# Nanobody design against a Methylobacterium DUF6894 domain-containing protein

Target sequence: MPRFFGHMHTPAGIEVDRTGLEFPSFEAAYLAICQCIMEIMSEADVRKILPERCWFEITDAAGRCLMKVPFAEAVEQALRALRDAARR

Starting nanobody, numbered sequentially: QVQLQESGGGLVQPGGSLRLSCAASGSTSSIKFMGWYRQVPGKERELVATILNSGLPIFADSARGRFTISRGNAKNTVYLQMNNLKPEDTAVYYCWSLGYRGGFYGTWGQGTQVTVSS

Computed backbone of the complex, before any changes:
Amino acid sequence: MPRFFGHMHTPAGIEVDRTGLEFPSFEAAYLAICQCIMEIMSEADVRKILPERCWFEITDAAGRCLMKVPFAEAVEQALRALRDAARR
Amino acid sequence: QVQLQESGGGLVQPGGSLRLSCAASGSTSSIKFMGWYRQVPGKERELVATILNSGLPIFADSARGRFTISRGNAKNTVYLQMNNLKPEDTAVYYCWSLGYRGGFYGTWGQGTQVTVSS
């Protein structure tokens, strides 16, 4: 299984993912990031998260950026994508 | 470091039921999601169900209406109740855990075999 890395960009800096995690596909890693955003936003008042200023950067093991996932746009897209993957 | 221990797999007839369990141990405080993937030999692992820390379940289309996912009281255990099983549900079922703390944090279980055959 390929390894993907998720770096979280905030106004305070970048939370660099130095470990990564194996996923069966890029799509699985993207779904995982969407789930992470939802959990982070559920705690946003505690962390004072400004969603318009935050995004995840998904990279491969070579460090190539595969996608940037903005928090502000991702919450609705993440809910829609997870419903579509899970619903029939 | 997190370890996952799966149980509940086995052989059942079509139409039967199984309940899978997965217990997380070790450094579990950063785990936010747990769930299940499955793998048919020669194919990639595919999502079955996940459950968020909030309790929100997400199901793949193949599992909707037949499977339920739940968490134990301490949120370190996840259960997959599988009803009305079909031969196409035959696979190795992998427990999966994930969180984010300075990067991805989590792991995959070793897998438990589910076989649906008459």

All structures and effects on binding are computed predictions, not measurements.

## 1. Y100F+Y105V+G106D

These edits fall in the binder's CDR3. Y100 hydrogen-bonds to the backbone of target G6, M8 and E15 and packs against G6, M8 and F56. Y105 has no steady contact, and G106 grazes target L21.

This candidate is predicted to stick far worse than the starting design, which remains the reference. No reliable pose emerges, and the edits cannot be separated here.

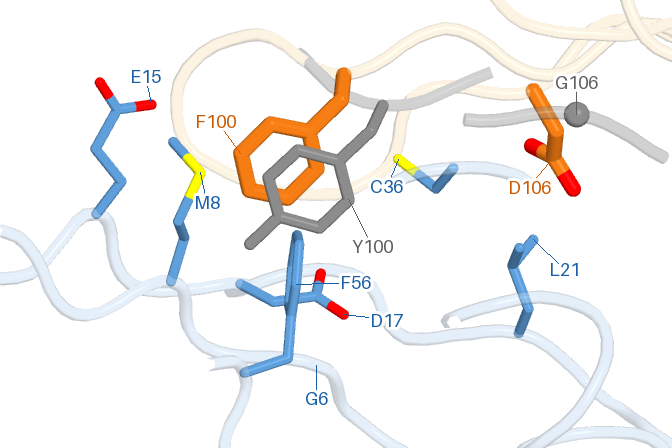
Y100F and G106D near target G6, M8, E15 and L21, with old side chains gray, new ones orange and target residues blue. Here and below, any dashes link polar atoms that lie close in one sampled model; the text counts only contacts that most of the models share.

## 2. Y100H+G102S

Histidine replaces the backbone-binding Y100, and serine replaces G102, a CDR3 residue that brushes target E15 through R18.

Following these edits, the complex shows impaired predicted binding. The pose is uncertain. Histidine may be too short to reach tyrosine's partners, though serine could also disturb the loop.

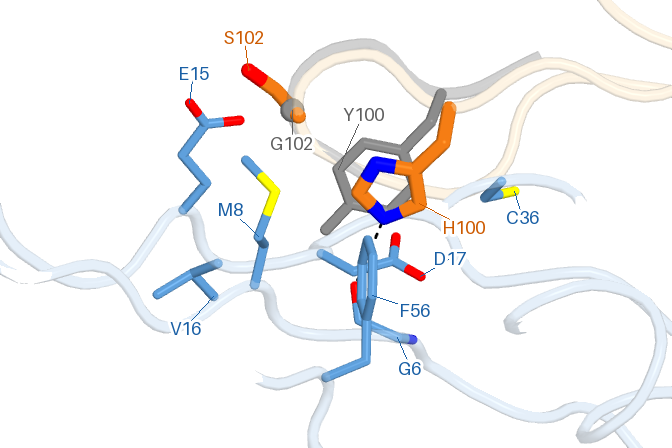
Y100H and G102S near target G6, M8, E15 and D17.

## 3. G106D

This edit alone puts a carboxylate where the binder's glycine grazes target L21.

Should it be made, recognition is expected to deteriorate sharply. With no dependable pose, the cause is a guess: charge may be unwelcome beside leucine, or the loop may need glycine's flexibility. This edit could account for candidate 1 by itself.

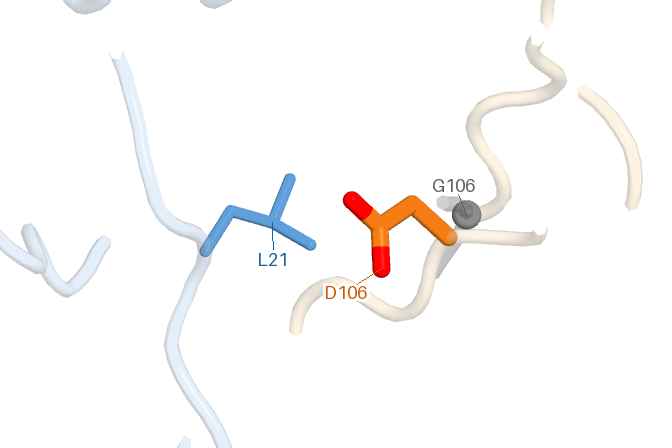
G106D beside target L21.

## 4. T50A+F59W+Y100W

In CDR2, T50 hydrogen-bonds to target Q35 and F59 lightly touches target A85. Y100 trades its phenol for a larger indole.

The computed result is much weaker binding. The binder cannot be placed with confidence. Removing the hydroxyls of T50 and Y100 may matter, but neither change is isolated.

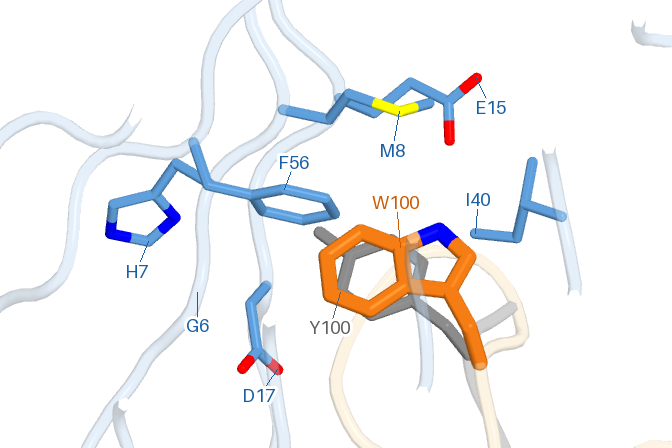
Y100W near target G6, M8, E15 and F56.

## 5. L52V+S97L

L52, in CDR2, packs against the target's helical Q35. S97, in CDR3, has no consistent contact.

The predicted effect on binding is favorable, and this candidate becomes the reference. V52 only skims target Q35 and E39, and L97 makes no steady contact. Binder N53 gains target E39, F33 shifts from target C36 to A32, and L98 from target A32 to L21, while F104 loses target F4. The gain may come from this reseating, but neither edit can claim it alone.

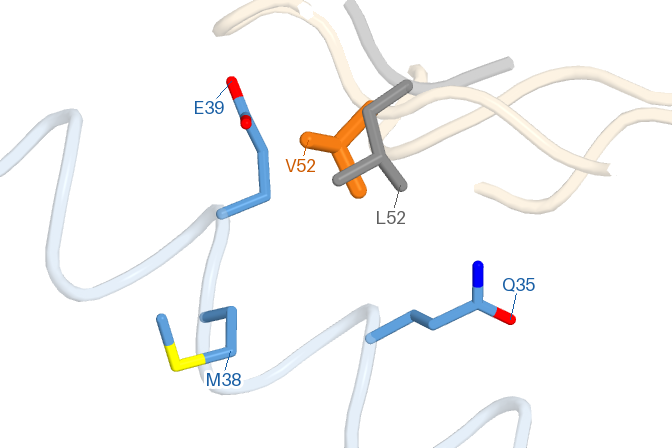
L52V near target Q35, M38 and E39.

## 6. K32A+S54K

K32, in CDR1, packs against target C36 and E39 and forms a salt bridge with E43. S54, in CDR2, brushes target E39 and S42.

The predicted consequence is greatly weakened binding. A32 of the binder barely reaches target E39, K54 finds no stable partner, and G102 loses its backbone hydrogen bond to target E15. The lost salt bridge probably contributes, and the new lysine does not replace it.

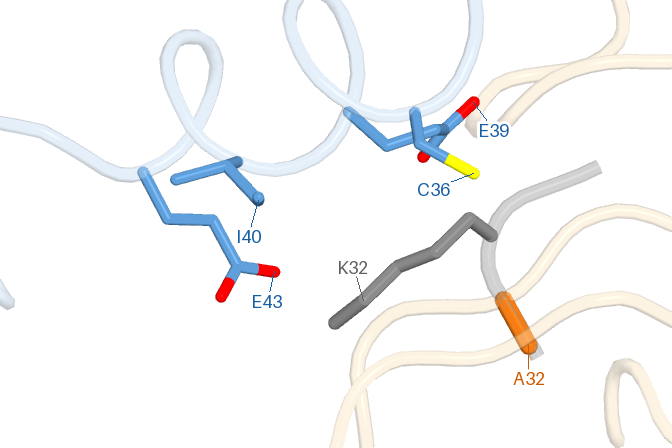
K32A near target C36, E39 and E43.

## 7. I31P

I31 sits in CDR1 without lasting target contact.

The binder bearing I31P is predicted to stick worse than the reference. Proline makes no steady contact either, but binder F33, N53 and L98 lose the contacts gained in candidate 5, while L98 regains target A32 and F104 picks up target G20. Proline's constrained backbone may shift the neighboring loops.

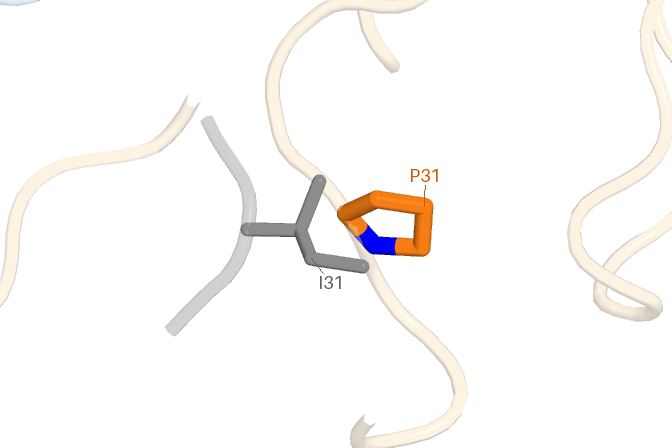
I31P, with no target residue close enough to be drawn.

## 8. S54K+W96Y

S54 lies at the fringe of target E39 and S42, while W96, at the base of CDR3, packs against target F23.

Following these edits, modelled binding is impaired. K54 again lacks a steady partner, and Y96 only grazes target Q35, without the F23 packing. Both candidates with S54K fall behind, suggesting that a nearby glutamate does not guarantee a useful lysine, though the edit is never tested alone.

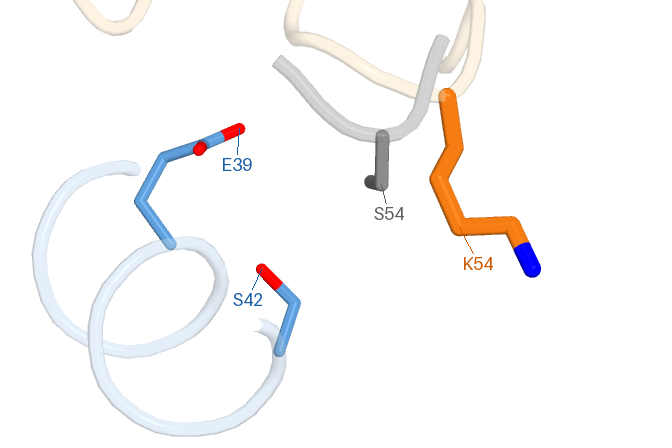
S54K near target E39 and S42.

## 9. K32F+G102F

Phenylalanine replaces both K32, the salt-bridge partner of target E43, and G102, whose backbone hydrogen-bonds to target E15.

Should both edits be made, recognition is predicted to deteriorate. F102 keeps the hydrogen bond and adds packing on E15, and binder L56 gains target M38, but F32 hardly touches target E39. The added packing apparently fails to make up for the lysine's interactions.

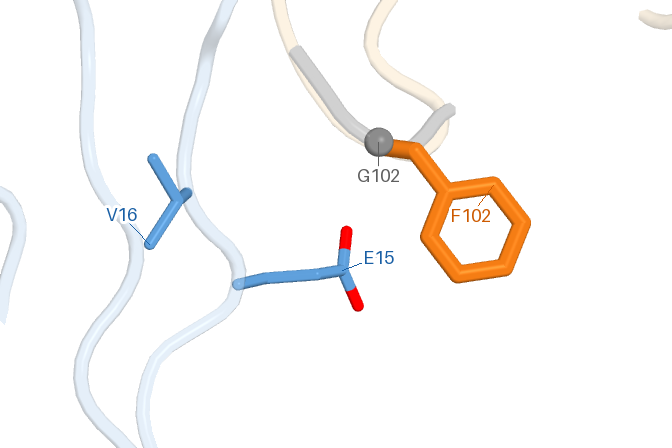
G102F beside target E15 and V16.

## 10. F59W+W96Q+Y105T

In the reference, F59 has no steady contact, W96 packs against target F23, and Y105 skims target L21.

Tighter binding is computed, so all three edits carry forward into a new reference. W59 and T105 make no consistent contact, Q96 only brushes F23, and binder F104 gains target G20. These contacts explain little, but an aromatic at 96 appears dispensable in this combination.

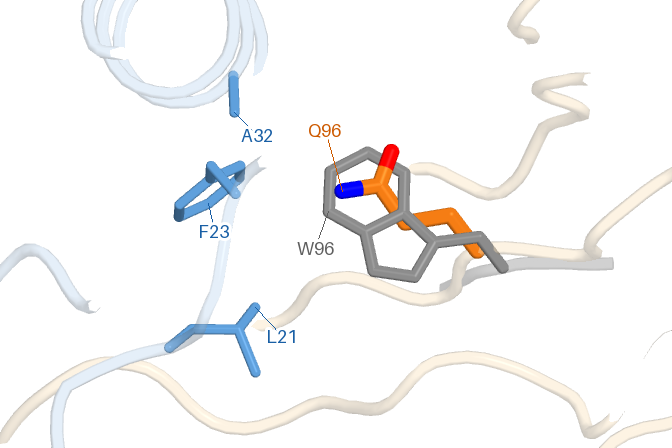
W96Q near target L21, F23 and A32.

## 11. Y100F

This edit removes only the hydroxyl of Y100, which hydrogen-bonds to the backbone of target G6, M8 and E15. Its ring packs against target G6, M8, C36 and F56.

The predicted effect on binding is strongly unfavorable. F100 keeps all that packing but loses the hydrogen bonds. The hydroxyl therefore seems central, probably because it satisfies backbone groups on the target's strands that a bare ring would cover without pairing.

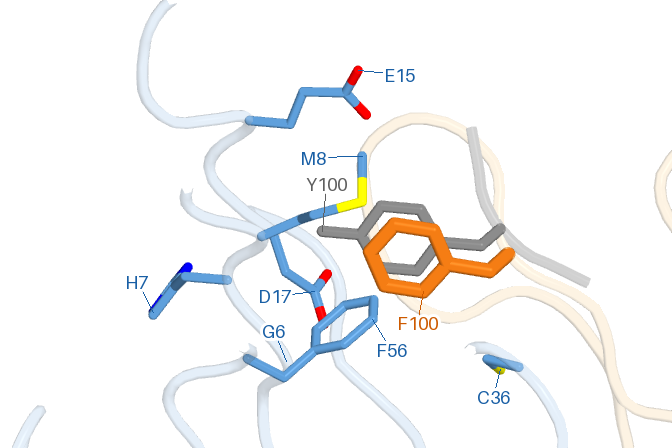
Y100F near target G6, M8, E15, C36 and F56.

## 12. F33A

F33, in CDR1, rests against target Q35.

The predicted consequence is greatly strengthened binding, making this candidate the reference. The binder's A33 barely touches Q35, and no new contact explains the gain. The ring may have crowded the target helix, so that trimming it lets the rest of the interface settle.

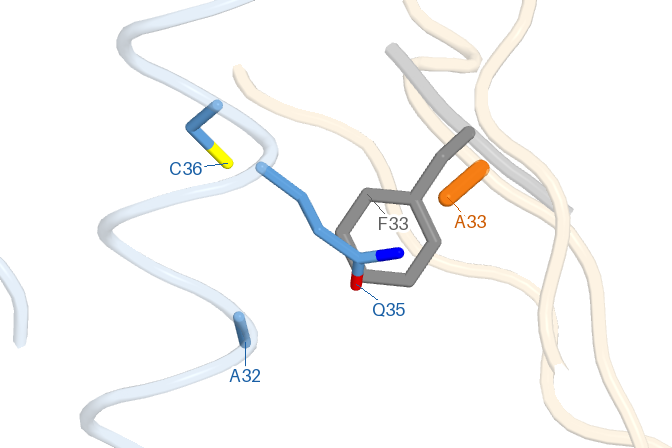
F33A facing target A32, Q35 and C36.

## 13. Y100F

With F33A in place, Y100 hydrogen-bonds to the backbone of target G6 and M8 and packs against these, C36 and F56.

The binder bearing Y100F is expected to stick worse than the reference. F100 retains only C36 and F56, while binder F104 gains target A32 and gives up packing on D17. The penalty is smaller than in candidate 11, but again points to the hydroxyl.

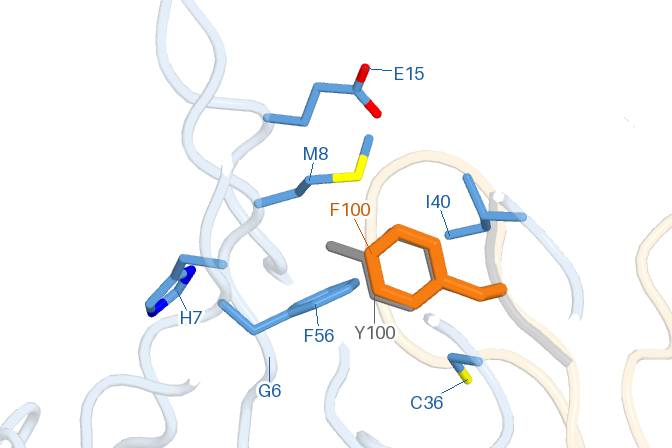
Y100F near target G6, M8, C36 and F56.

## 14. L56Y

L56, in CDR2, packs against the target's helical L82.

Following L56Y, predicted binding is about unchanged, and the reference keeps leucine. Y56 holds L82 and adds target M38, but binder Y100 loses its hydrogen bond to target M8. The gain and loss may cancel.

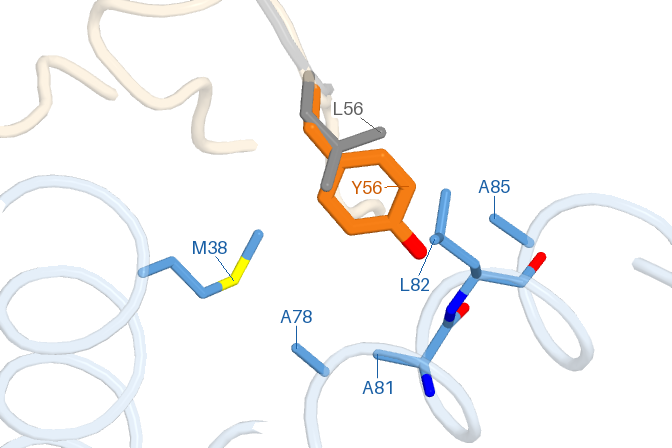
L56Y near target M38 and L82.

## 15. Y100M+F104W

Methionine replaces the backbone-binding Y100. F104, also in CDR3, nestles among target F4, F5, G6, D17, G20, L21, F23 and I33, and its backbone hydrogen-bonds to D17.

Should these edits be made, recognition is expected to deteriorate greatly. M100 keeps only target C36 and F56, with no hydrogen bonds. W104 retains the D17 bond but leaves target F4, F5 and G6, reaching A32 and C36 instead. Tryptophan may fit the pocket poorly, although the missing hydroxyl could explain much of the loss.

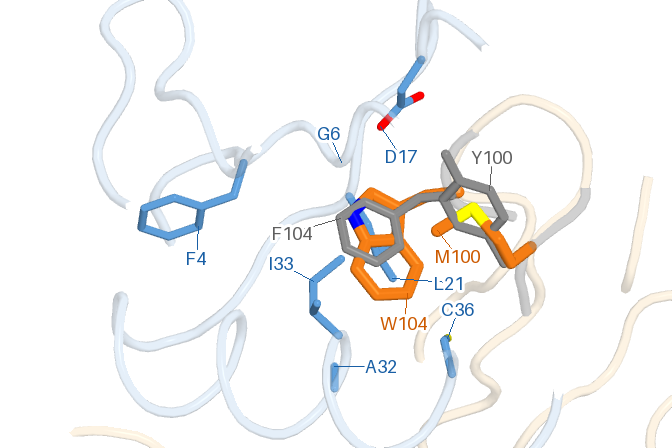
F104W and Y100M near target F4, G6, D17, I33 and C36.

## 16. G103D

G103, in CDR3, lightly touches target G6 and D17.

Weaker binding is computed for G103D. The aspartate packs against target D17 and T19 and hydrogen-bonds to T19, but brings its negative charge close to that of D17. Binder Y100 loses target M8, and F104 loses target F4. Repulsion and a displaced loop probably outweigh the new bond.

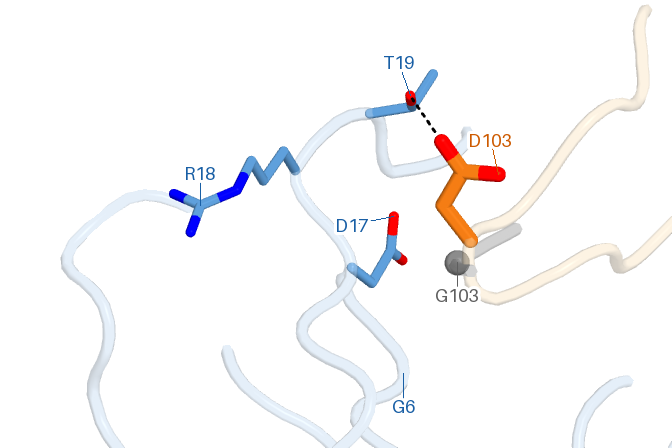
G103D near target G6, D17 and T19.

## The final design

Candidate 12 is the best overall, carrying F33A+L52V+F59W+W96Q+S97L+Y105T. It has a confidently modelled interface and is predicted to bind far better than the starting design.

Final sequence: QVQLQESGGGLVQPGGSLRLSCAASGSTSSIKAMGWYRQVPGKERELVATIVNSGLPIWADSARGRFTISRGNAKNTVYLQMNNLKPEDTAVYYCQLLGYRGGFTGTWGQGTQVTVSS

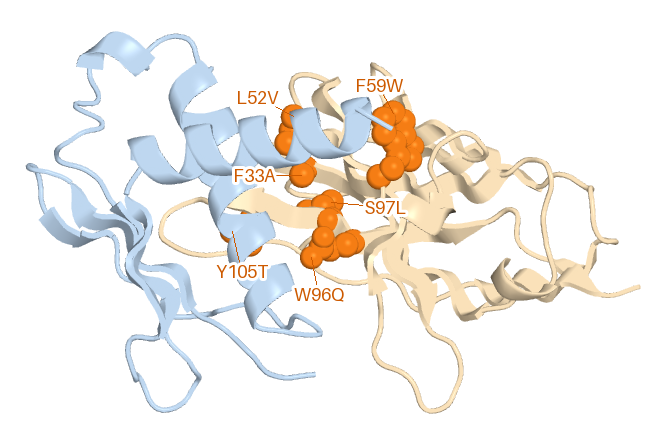
The final complex, with the target pale blue, the binder pale orange and side chains that differ from the start as orange spheres.

## What this target wants

The predictions favor a CDR3 anchored by tyrosine at 100, its hydroxyl bonded to the target backbone at G6 and M8. Phenylalanine at 104 fills the neighboring, largely hydrophobic pocket, though it is never varied alone. The backbones of binder G102 and F104 pair with target E15 and D17.

Along the target helix, the predictions favor small alanine at binder position 33 and, on evidence from paired edits, lysine at 32 opposite target E43. Binder T50 and S54 hydrogen-bond to target Q35 and E39, with V52 packing against both. Position 56 accepts leucine or tyrosine against target L82. Framework Y37, R45 and W108, never edited, pack around target P24.

The predictions argue against replacing Y100, putting aspartate in place of G103 or G106, proline at 31 and, less certainly, lysine at 54. Extra contacts alone are a poor guide, since the largest predicted gain comes from removing a ring.